# Fitting a nanobody to L-rhamnose mutarotase

How does a binder grip a surface where prolines sit among charged side chains? Proline rings offer small nonpolar patches, while aspartates and arginines are costly to take out of water unless they find polar partners. This site on L-rhamnose mutarotase from Rhodobacterales presents both, spread over loops and helices.

Target sequence: MIRRAWAMQLKPGCEAAYKAAHDAIWPEMLALMQQSGVMRFDIFRHGLTLFAVQDRIGAPPDAPPDPVMRRWWAHMAPLMETHPDNRPIQTELDLMFRFDASTKDKPHDHSQF

Starting nanobody (VHH): EVKLVESGGGLVQPGGSLRLSCAASGFTFSLSDFGWYRQTPGKQRDLVADINSDGRRGYGDSVKGRFTISRDNTKNTVYLQMNSLKPEDTAVYYCAAVDVKDADKTYWGQGTQVTVSS

Co-folded model of the target and the binder:
């Protein structure tokens, strides 16, 4: 399971519309995420900054985006800061700490005894 | 060197048709994805249509049913057939490409003007 996190930027006044668009996310977008190996995807907001955290099986495909993804970007582009092809501008976030209680073989790599 | 050259723009009356062409060079054409975007002054570029290397296509809602994107791998050319044109379709139309070897980079042509007016 590979985790990636990044930040994105909303335009002023677009907070509610961004949430509403994701609440009505296209079934084709859900299918695309599942087919590409996305297992978990959360987007958080503070002010106009969005924080995305994604877990996937394997590395992201080294291939151009699916047409459904391009249409989704175009749909969302009026609400946020994007590149000219409507792809959201993303700032990668560094992992500073992880604890995973489900990793019983290596919960802390040291003896409690 | 990669290059995209659009052609086929012009002035047309409402309800008319135009066919745009995008000649691509320096790409691995059969493995690249292509698209058409359009832009009016002061606005961001809007996705019109795209076609990936396996032939899957997408269209913007405002052009679905009226526009058709296609590609000819033997001529290294992408086409946009625009039918039932409306004044709202007036824009500069840009060809865009993504090479499979650099999926994070979008290449752009210089654009061709389409004007739909009486």
């Amino acid at each position: 399971m590979i985790r990636r996190a990044w930040a994105m930027q909303l335009k002023p006044g677009c907070e509610a519309a961004y949430k509403a668009a994701h609440d009505a996310i296209w079934p084709e977008m859900l299918a695309l995420m599942q087919q590409s190996g996305v297992m978990r995807f959360d987007i958080f907001r503070h002010g106009l900054t969005l924080f995305a955290v994604q877990d996937r099986i394997g590395a992201p495909p080294d291939a151009p985006p699916d047409p459904v993804m391009r249409r989704w970007w175009a749909h969302m582009a009026p609400l946020m800061e994007t590149h000219p092809d409507n792809r959201p501008i993303q700032t990668e976030l560094d992992l500073m700490f992880r604890f995973d209680a489900s990793t019983k073989d290596k919960p802390h790599d040291h003896s409690q005894f | 060197e990669v290059k995209l050259v659009e052609s086929g723009g012009g002035l047309v009356q409402p309800g008319g048709s135009l066919r745009l062409s995008c000649a691509a060079s320096g790409f691995t054409f059969s493995l690249s994805d292509f698209g058409w975007y359009r832009q009016t002054p002061g606005k961001q570029r809007d996705l019109v249509a795209d076609i990936n290397s396996d032939g899957r296509r997408g269209y913007g809602d405002s052009v679905k049913g009226r526009f058709t994107i296609s590609r000819d791998n033997t001529k290294n050319t992408v086409y946009l057939q625009m039918n039932s044109l409306k004044p709202e379709d007036t824009a500069v139309y840009y060809c865009a490409a993504v090479d499979v070897k650099d999926a994070d980079k979008t290449y752009w042509g210089q654009g061709t003007q389409v004007t739909v007016s009486s």

Residues are numbered sequentially along each chain, without an antibody numbering scheme. All structures here are predicted, and every binding outcome is computed from them rather than measured. Each round compares a variant with the working design, the best so far, which begins as the starting nanobody.

## Round 1: D50G+R56K

Does D50G+R56K weaken binding?

Prediction: Yes, greatly. In the binder's CDR2, D50 lies against target P67 and forms a salt bridge with target R70, while binder R56 pairs with target D66. Glycine removes one charge and lysine reshapes the other. The variant has no reliable pose, so its contacts are unknown, and neither swap can be blamed alone. Both are dropped.

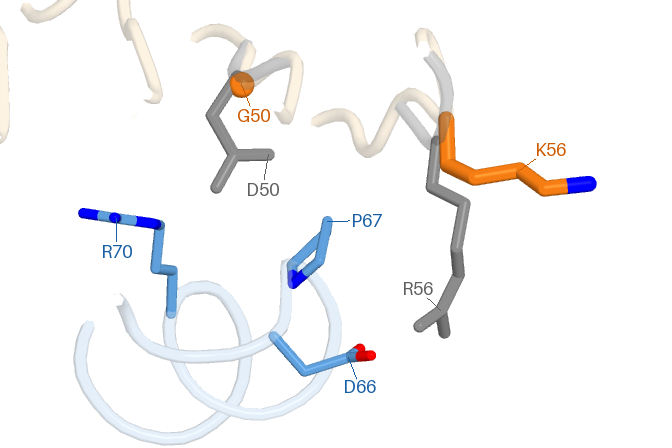
D50G+R56K is overlaid on the working design's pose near target D66, P67 and R70, with old side chains gray, new ones orange and target residues blue. Each close-up shows one of several predicted models, with close polar atoms joined by dashes; the discussion ignores those that don't recur across predictions.

## Round 2: D50E+R57Y

Is complex formation favoured or disfavoured by D50E+R57Y?

Prediction: Strongly disfavoured. Glutamate keeps the charge facing target R70 but reaches farther, and tyrosine replaces a CDR2 arginine that only grazes target P67. No dependable complex emerges. The salt bridge may need aspartate's length, though the paired swap leaves that open. The working design stands.

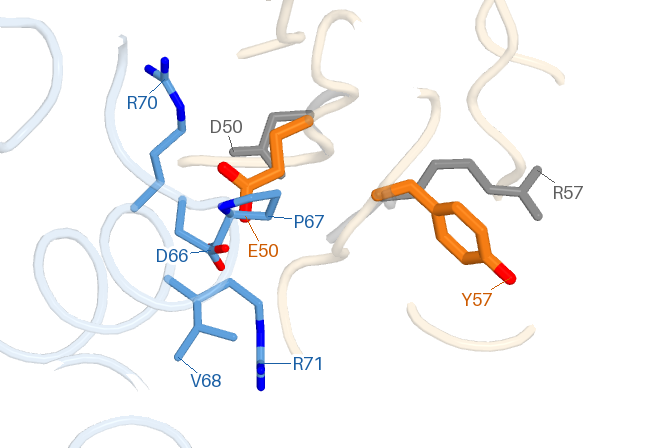
D50E+R57Y is overlaid on the earlier pose beside target P67, R70 and R71.

## Round 3: D33W+T106N

Does D33W+T106N sacrifice binding strength?

Prediction: Yes, strength is sacrificed. CDR1's D33 touches target P64 and pairs with target R70, and CDR3's T106 hydrogen-bonds to target D85. Tryptophan trades charge for bulk, while asparagine stays polar but changes shape. The variant's placement is uncertain, and neither swap is kept.

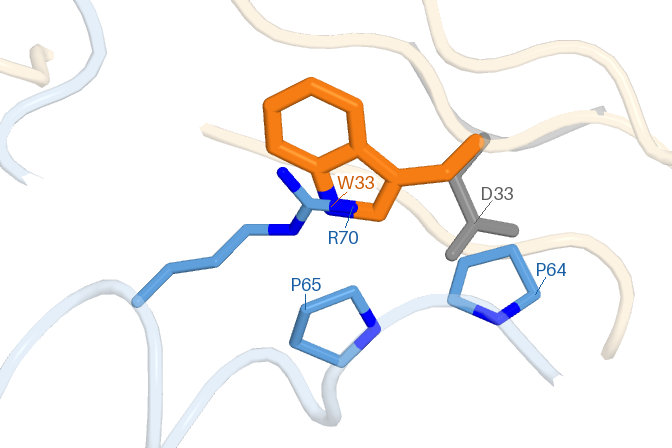
D33W is overlaid on the earlier pose near target P64, P65 and R70.

## Round 4: R56Y

In what direction, if any, would R56Y move binding?

Prediction: Sharply downward. Tyrosine cannot reproduce arginine's salt bridge to target D66, which plausibly explains why the variant finds no convincing pose. Binder R56 stays.

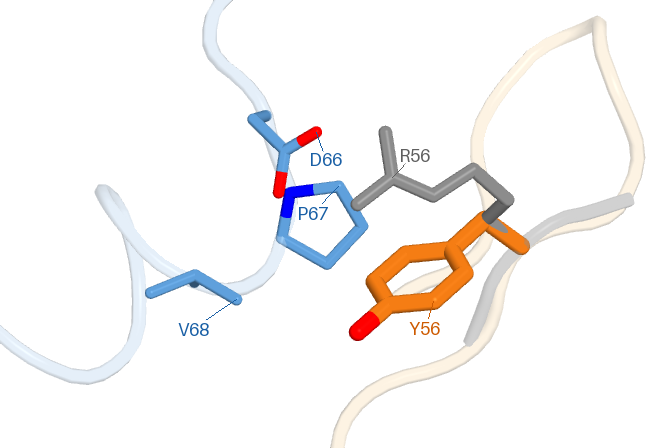
R56Y is overlaid on the earlier pose beside target D66, P67 and V68.

## Round 5: D50P+T106R

Is D50P+T106R deleterious to binding?

Prediction: Yes, severely. Proline removes the acid paired with target R70 and constrains the backbone. Arginine could in principle attract target D85, but it is much longer than the threonine it replaces. No trustworthy pose results, either swap could be responsible, and both are discarded.

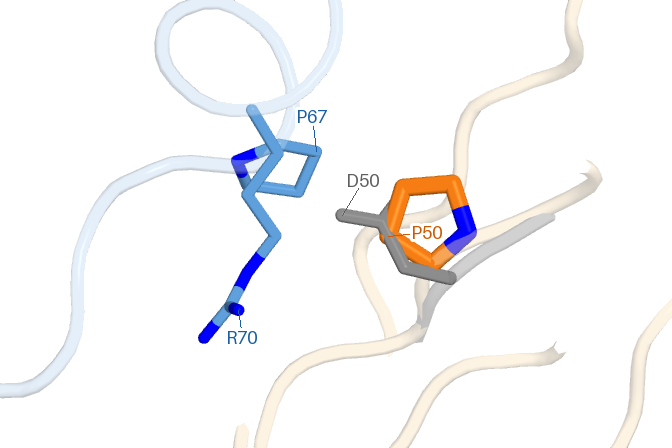
D50P is overlaid on the earlier pose near target P67 and R70.

## Round 6: R56L

Does R56L weaken binding?

Prediction: Yes, by a wide margin. Leucine offers hydrocarbon but no charge for target D66, and the binder's placement becomes doubtful. Together with R56Y, this suggests that packing cannot replace the ion pair. The working design is unchanged.

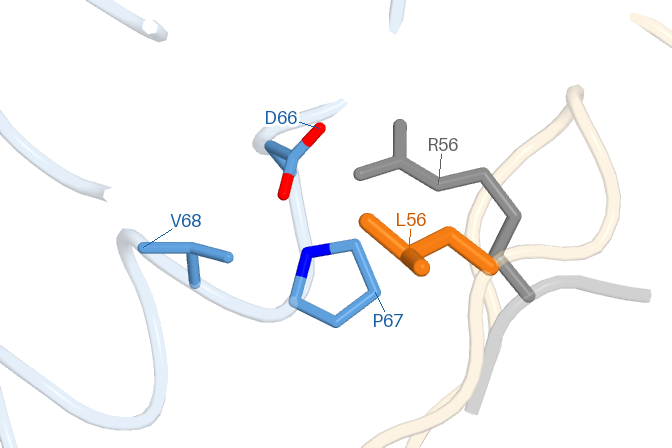
R56L is shown with target D66, P67 and V68.

## Round 7: Y59R

Is complex formation favoured or disfavoured by Y59R?

Prediction: Heavily disfavoured. CDR2's Y59 only brushes target R71, and the variant has no clear pose, so contacts do not explain a loss this large. Repulsion between arginines is one possibility, and lost support within the binder is another. Tyrosine stays.

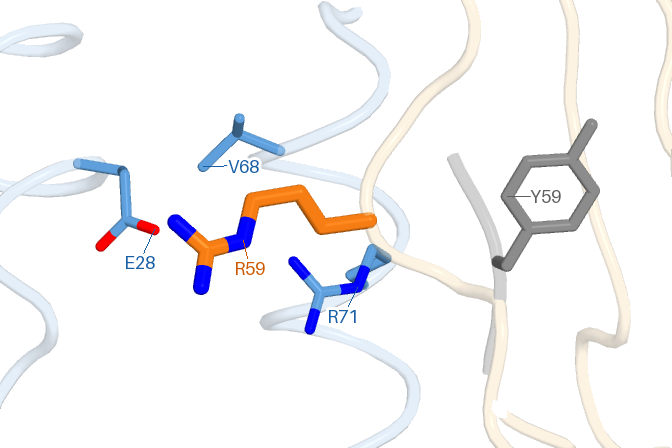
Y59R is overlaid on the earlier pose with target E28, V68 and R71.

## Round 8: D50S

Does D50S sacrifice binding strength?

Prediction: Yes, a great deal. Serine can hydrogen-bond but cannot form aspartate's salt bridge with target R70, and no credible complex appears. This lone swap shows that binder position 50 matters in its own right, probably through its charge. D50 is retained.

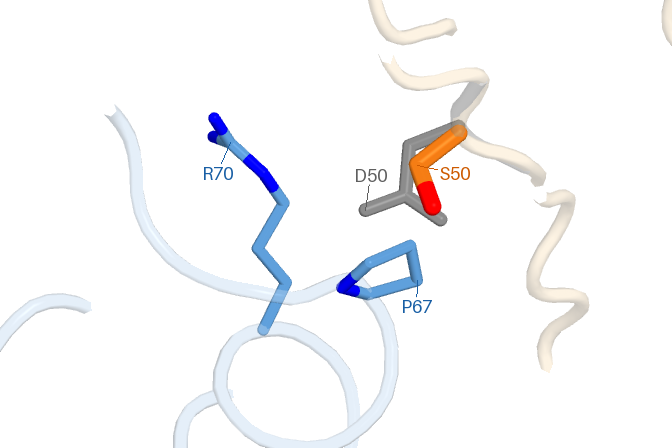
D50S is overlaid on the earlier pose beside target P67 and R70.

## Round 9: R56E

In what direction, if any, would R56E move binding?

Prediction: Steeply downward. The swap puts an acid where arginine pairs with target D66, presumably turning attraction into repulsion. The variant cannot be placed reliably and is set aside.

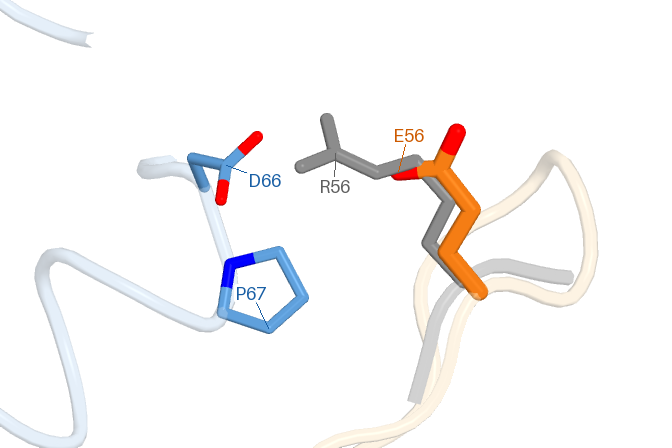
R56E is overlaid on the earlier pose near target D66 and P67.

## Round 10: T106I

Is T106I deleterious to binding?

Prediction: Yes, highly. Binder T106 both rests against target D85 and hydrogen-bonds to it. Isoleucine keeps the branched shape but is larger and lacks the hydroxyl, so the missing hydrogen bond is a likely cause. The new contacts remain unresolved, and threonine stays.

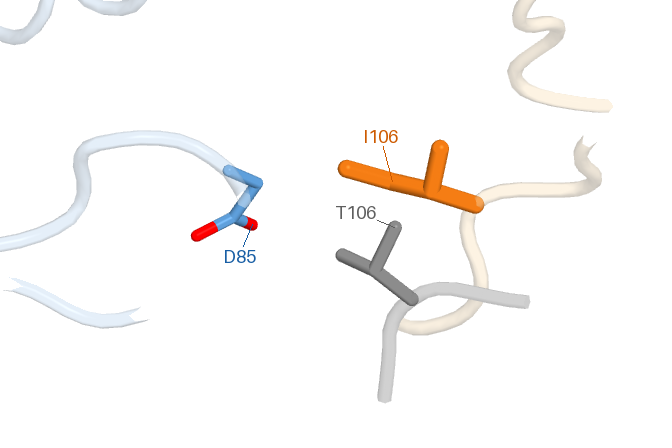
T106I is shown beside target D85.

## Round 11: R56E+V100E

Does R56E+V100E weaken binding?

Prediction: Yes, drastically. Alongside the charge reversal facing target D66, a second acid replaces the CDR3 valine lying on target P64. No firm pose emerges. Because R56E is already very damaging alone, the pair says little about V100E. Neither is kept.

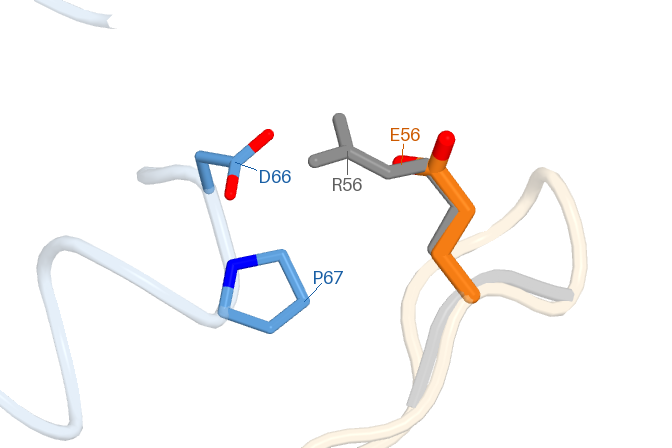
R56E is overlaid on the earlier pose with target D66 and P67.

## Round 12: V98K+T106V

Is complex formation favoured or disfavoured by V98K+T106V?

Prediction: Strongly disfavoured. Lysine puts a charge where CDR3's V98 meets the ring of target P64, and T106V exchanges the hydroxyl serving target D85 for a methyl group. Both may be mismatches, but their effects cannot be separated and the pose is uncertain. The working design stands.

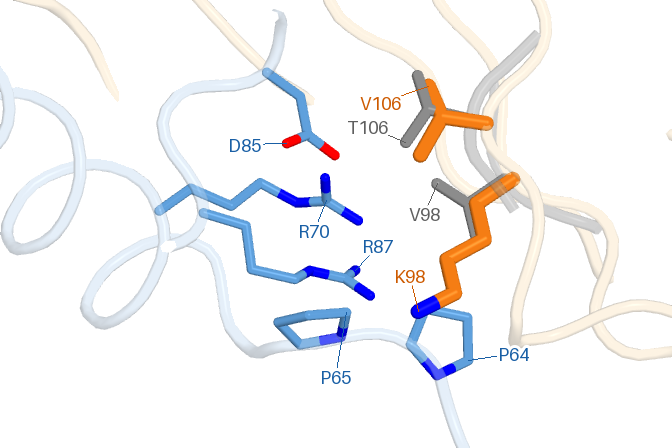
V98K+T106V is overlaid on the earlier pose near target P64, R70, D85 and R87.

## Round 13: V100K

Does V100K sacrifice binding strength?

Prediction: Yes, heavily. Binder V100 makes a nonpolar contact with target P64, while the lysine variant has no dependable placement. A long, charged side chain probably suits the proline ring poorly, even with target D62 nearby. Valine remains.

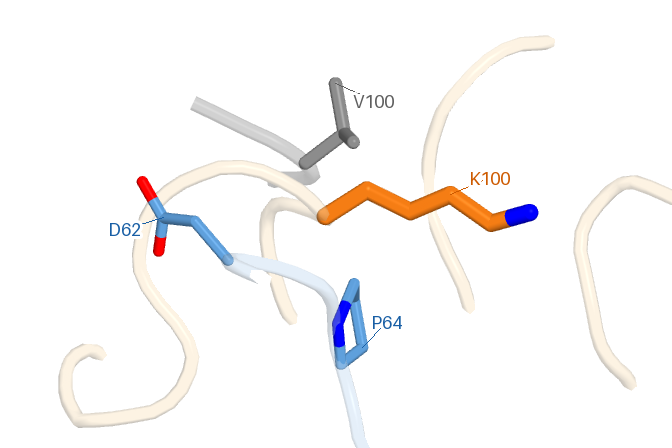
V100K is shown with target D62 and P64.

## Round 14: D33P

In what direction, if any, would D33P move binding?

Prediction: Downward. Binder D33 contacts target P64 and forms a salt bridge with target R70. Proline removes the charge and may distort CDR1, but without a reliable pose either explanation is tentative. The swap is dropped.

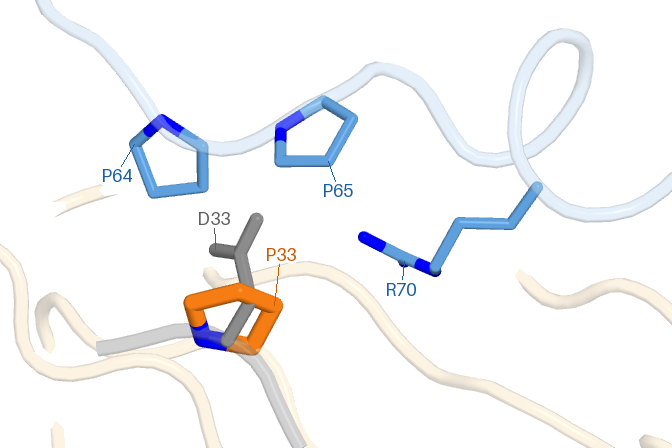
D33P is shown near target P64, P65 and R70.

## Round 15: R57F

Is R57F deleterious to binding?

Prediction: No, it is advantageous. Phenylalanine, like the arginine before it, only skims target P67, but neighbouring binder R56 now settles against that proline. The benefit may be indirect, arising from a shift in CDR2 or from less positive charge near the target's arginines. R57F enters the working design.

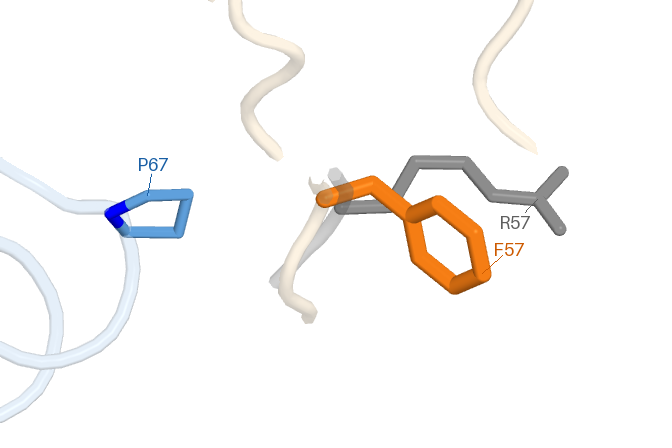
R57F is shown beside target P67.

## Round 16: D33S+R56Y

Does D33S+R56Y weaken binding?

Prediction: Yes, greatly. Serine removes an acid paired with target R70, and tyrosine replaces the arginine that now engages both target D66 and P67. The variant lacks a convincing pose. Round 4 suggests that R56Y could account for the loss alone. The working design, with R57F, stands.

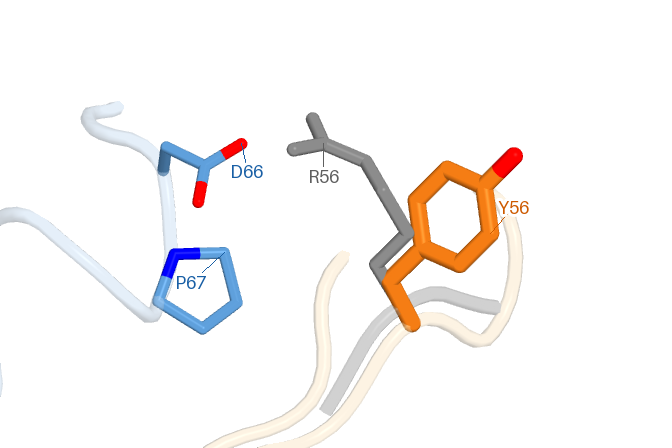
R56Y is overlaid on the earlier pose near target D66 and P67.

## Round 17: G58V+A103F

Is complex formation favoured or disfavoured by G58V+A103F?

Prediction: Favoured. In CDR2, G58 scarcely reaches target P67 and R71, whereas valine sits against both. In CDR3, F103 keeps alanine's contacts with target A63 and P64, extends to target D62 and makes a backbone hydrogen bond to target R87.

Elsewhere, binder D50 loses touch with target P67, binder V98 leaves target P64, and binder N52 gives up a hydrogen bond to target R70. The added packing seems to outweigh these losses, though neither swap earns the credit alone. Both are carried forward.

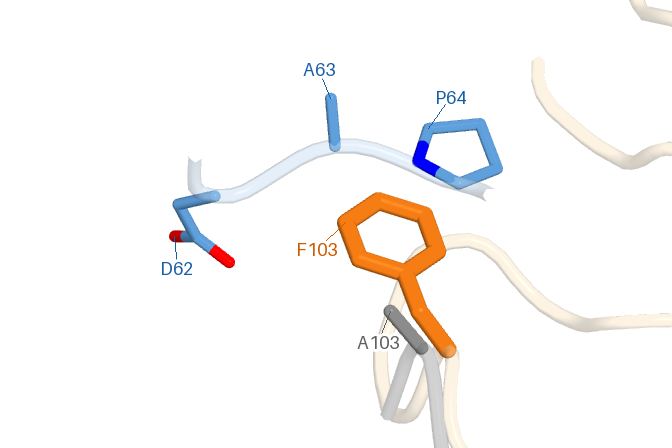
A103F is shown with target D62, A63 and P64.

## Round 18: F57N+F103V

Does F57N+F103V sacrifice binding strength?

Prediction: No, strength improves. Binder N57 remains at the fringe of target P67, suggesting that an aromatic ring is unnecessary there. Binder V103 still covers target A63 and P64, but loses the contact with target D62 and the hydrogen bond to target R87. Binder V98 returns to target P64, while framework Q44 loses its hydrogen bond to target K11.

The smaller valine may let CDR3 fit better around the proline, but the contacts do not fully explain the gain, and neither swap is tested alone. Both join the working design.

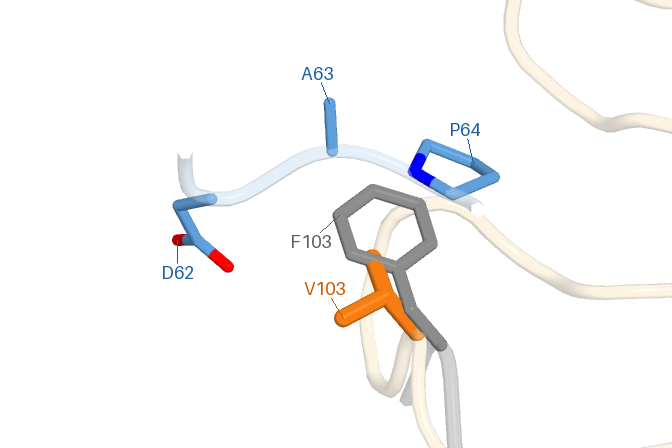
F103V is shown with target D62, A63 and P64.

## The resulting design

The best design overall comes from round 18 and differs from the start by R57N+G58V+A103V. It is predicted to bind far better than the start, with moderate confidence in the modelled interface.

Final sequence: EVKLVESGGGLVQPGGSLRLSCAASGFTFSLSDFGWYRQTPGKQRDLVADINSDGRNVYGDSVKGRFTISRDNTKNTVYLQMNSLKPEDTAVYYCAAVDVKDVDKTYWGQGTQVTVSS

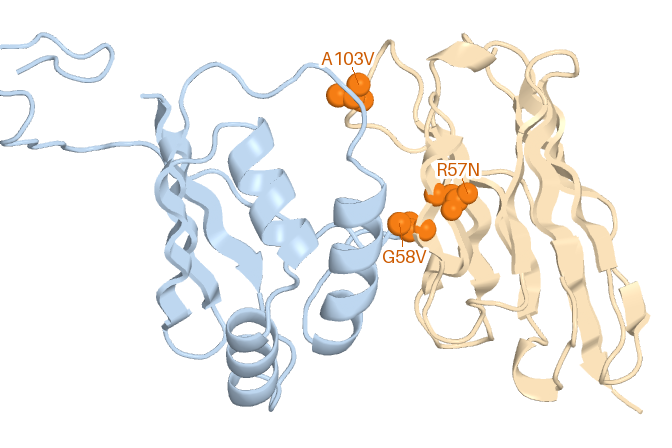
The whole final complex shows the target in pale blue and the binder in pale orange, with the R57N+G58V+A103V side chains as orange spheres.

## What this target wants from a binder

The predictions favour three polar anchors on the binder: aspartate at 50 for target R70, arginine at 56 for target D66, and threonine at 106 for target D85. Binder D33 is also worth keeping, although in the final model it touches target P64 without its earlier salt bridge.

Around these anchors, the best model uses compact nonpolar side chains. Binder V58 meets target P67 and R71, binder V98 meets target P64, and binder V103 covers target A63 and P64. Binder position 57 appears to do better uncharged. The framework also contributes, though no round varies it: its L47 lies along target R70, R71 and A74, and its Y37 and W108 contact target D85.

The predictions argue against neutralising or reversing the charged anchors, removing the hydroxyl at binder position 106, or placing a positive charge at binder position 59 or 100. They favour matched partners for the target's charges, with modest nonpolar surfaces against its prolines.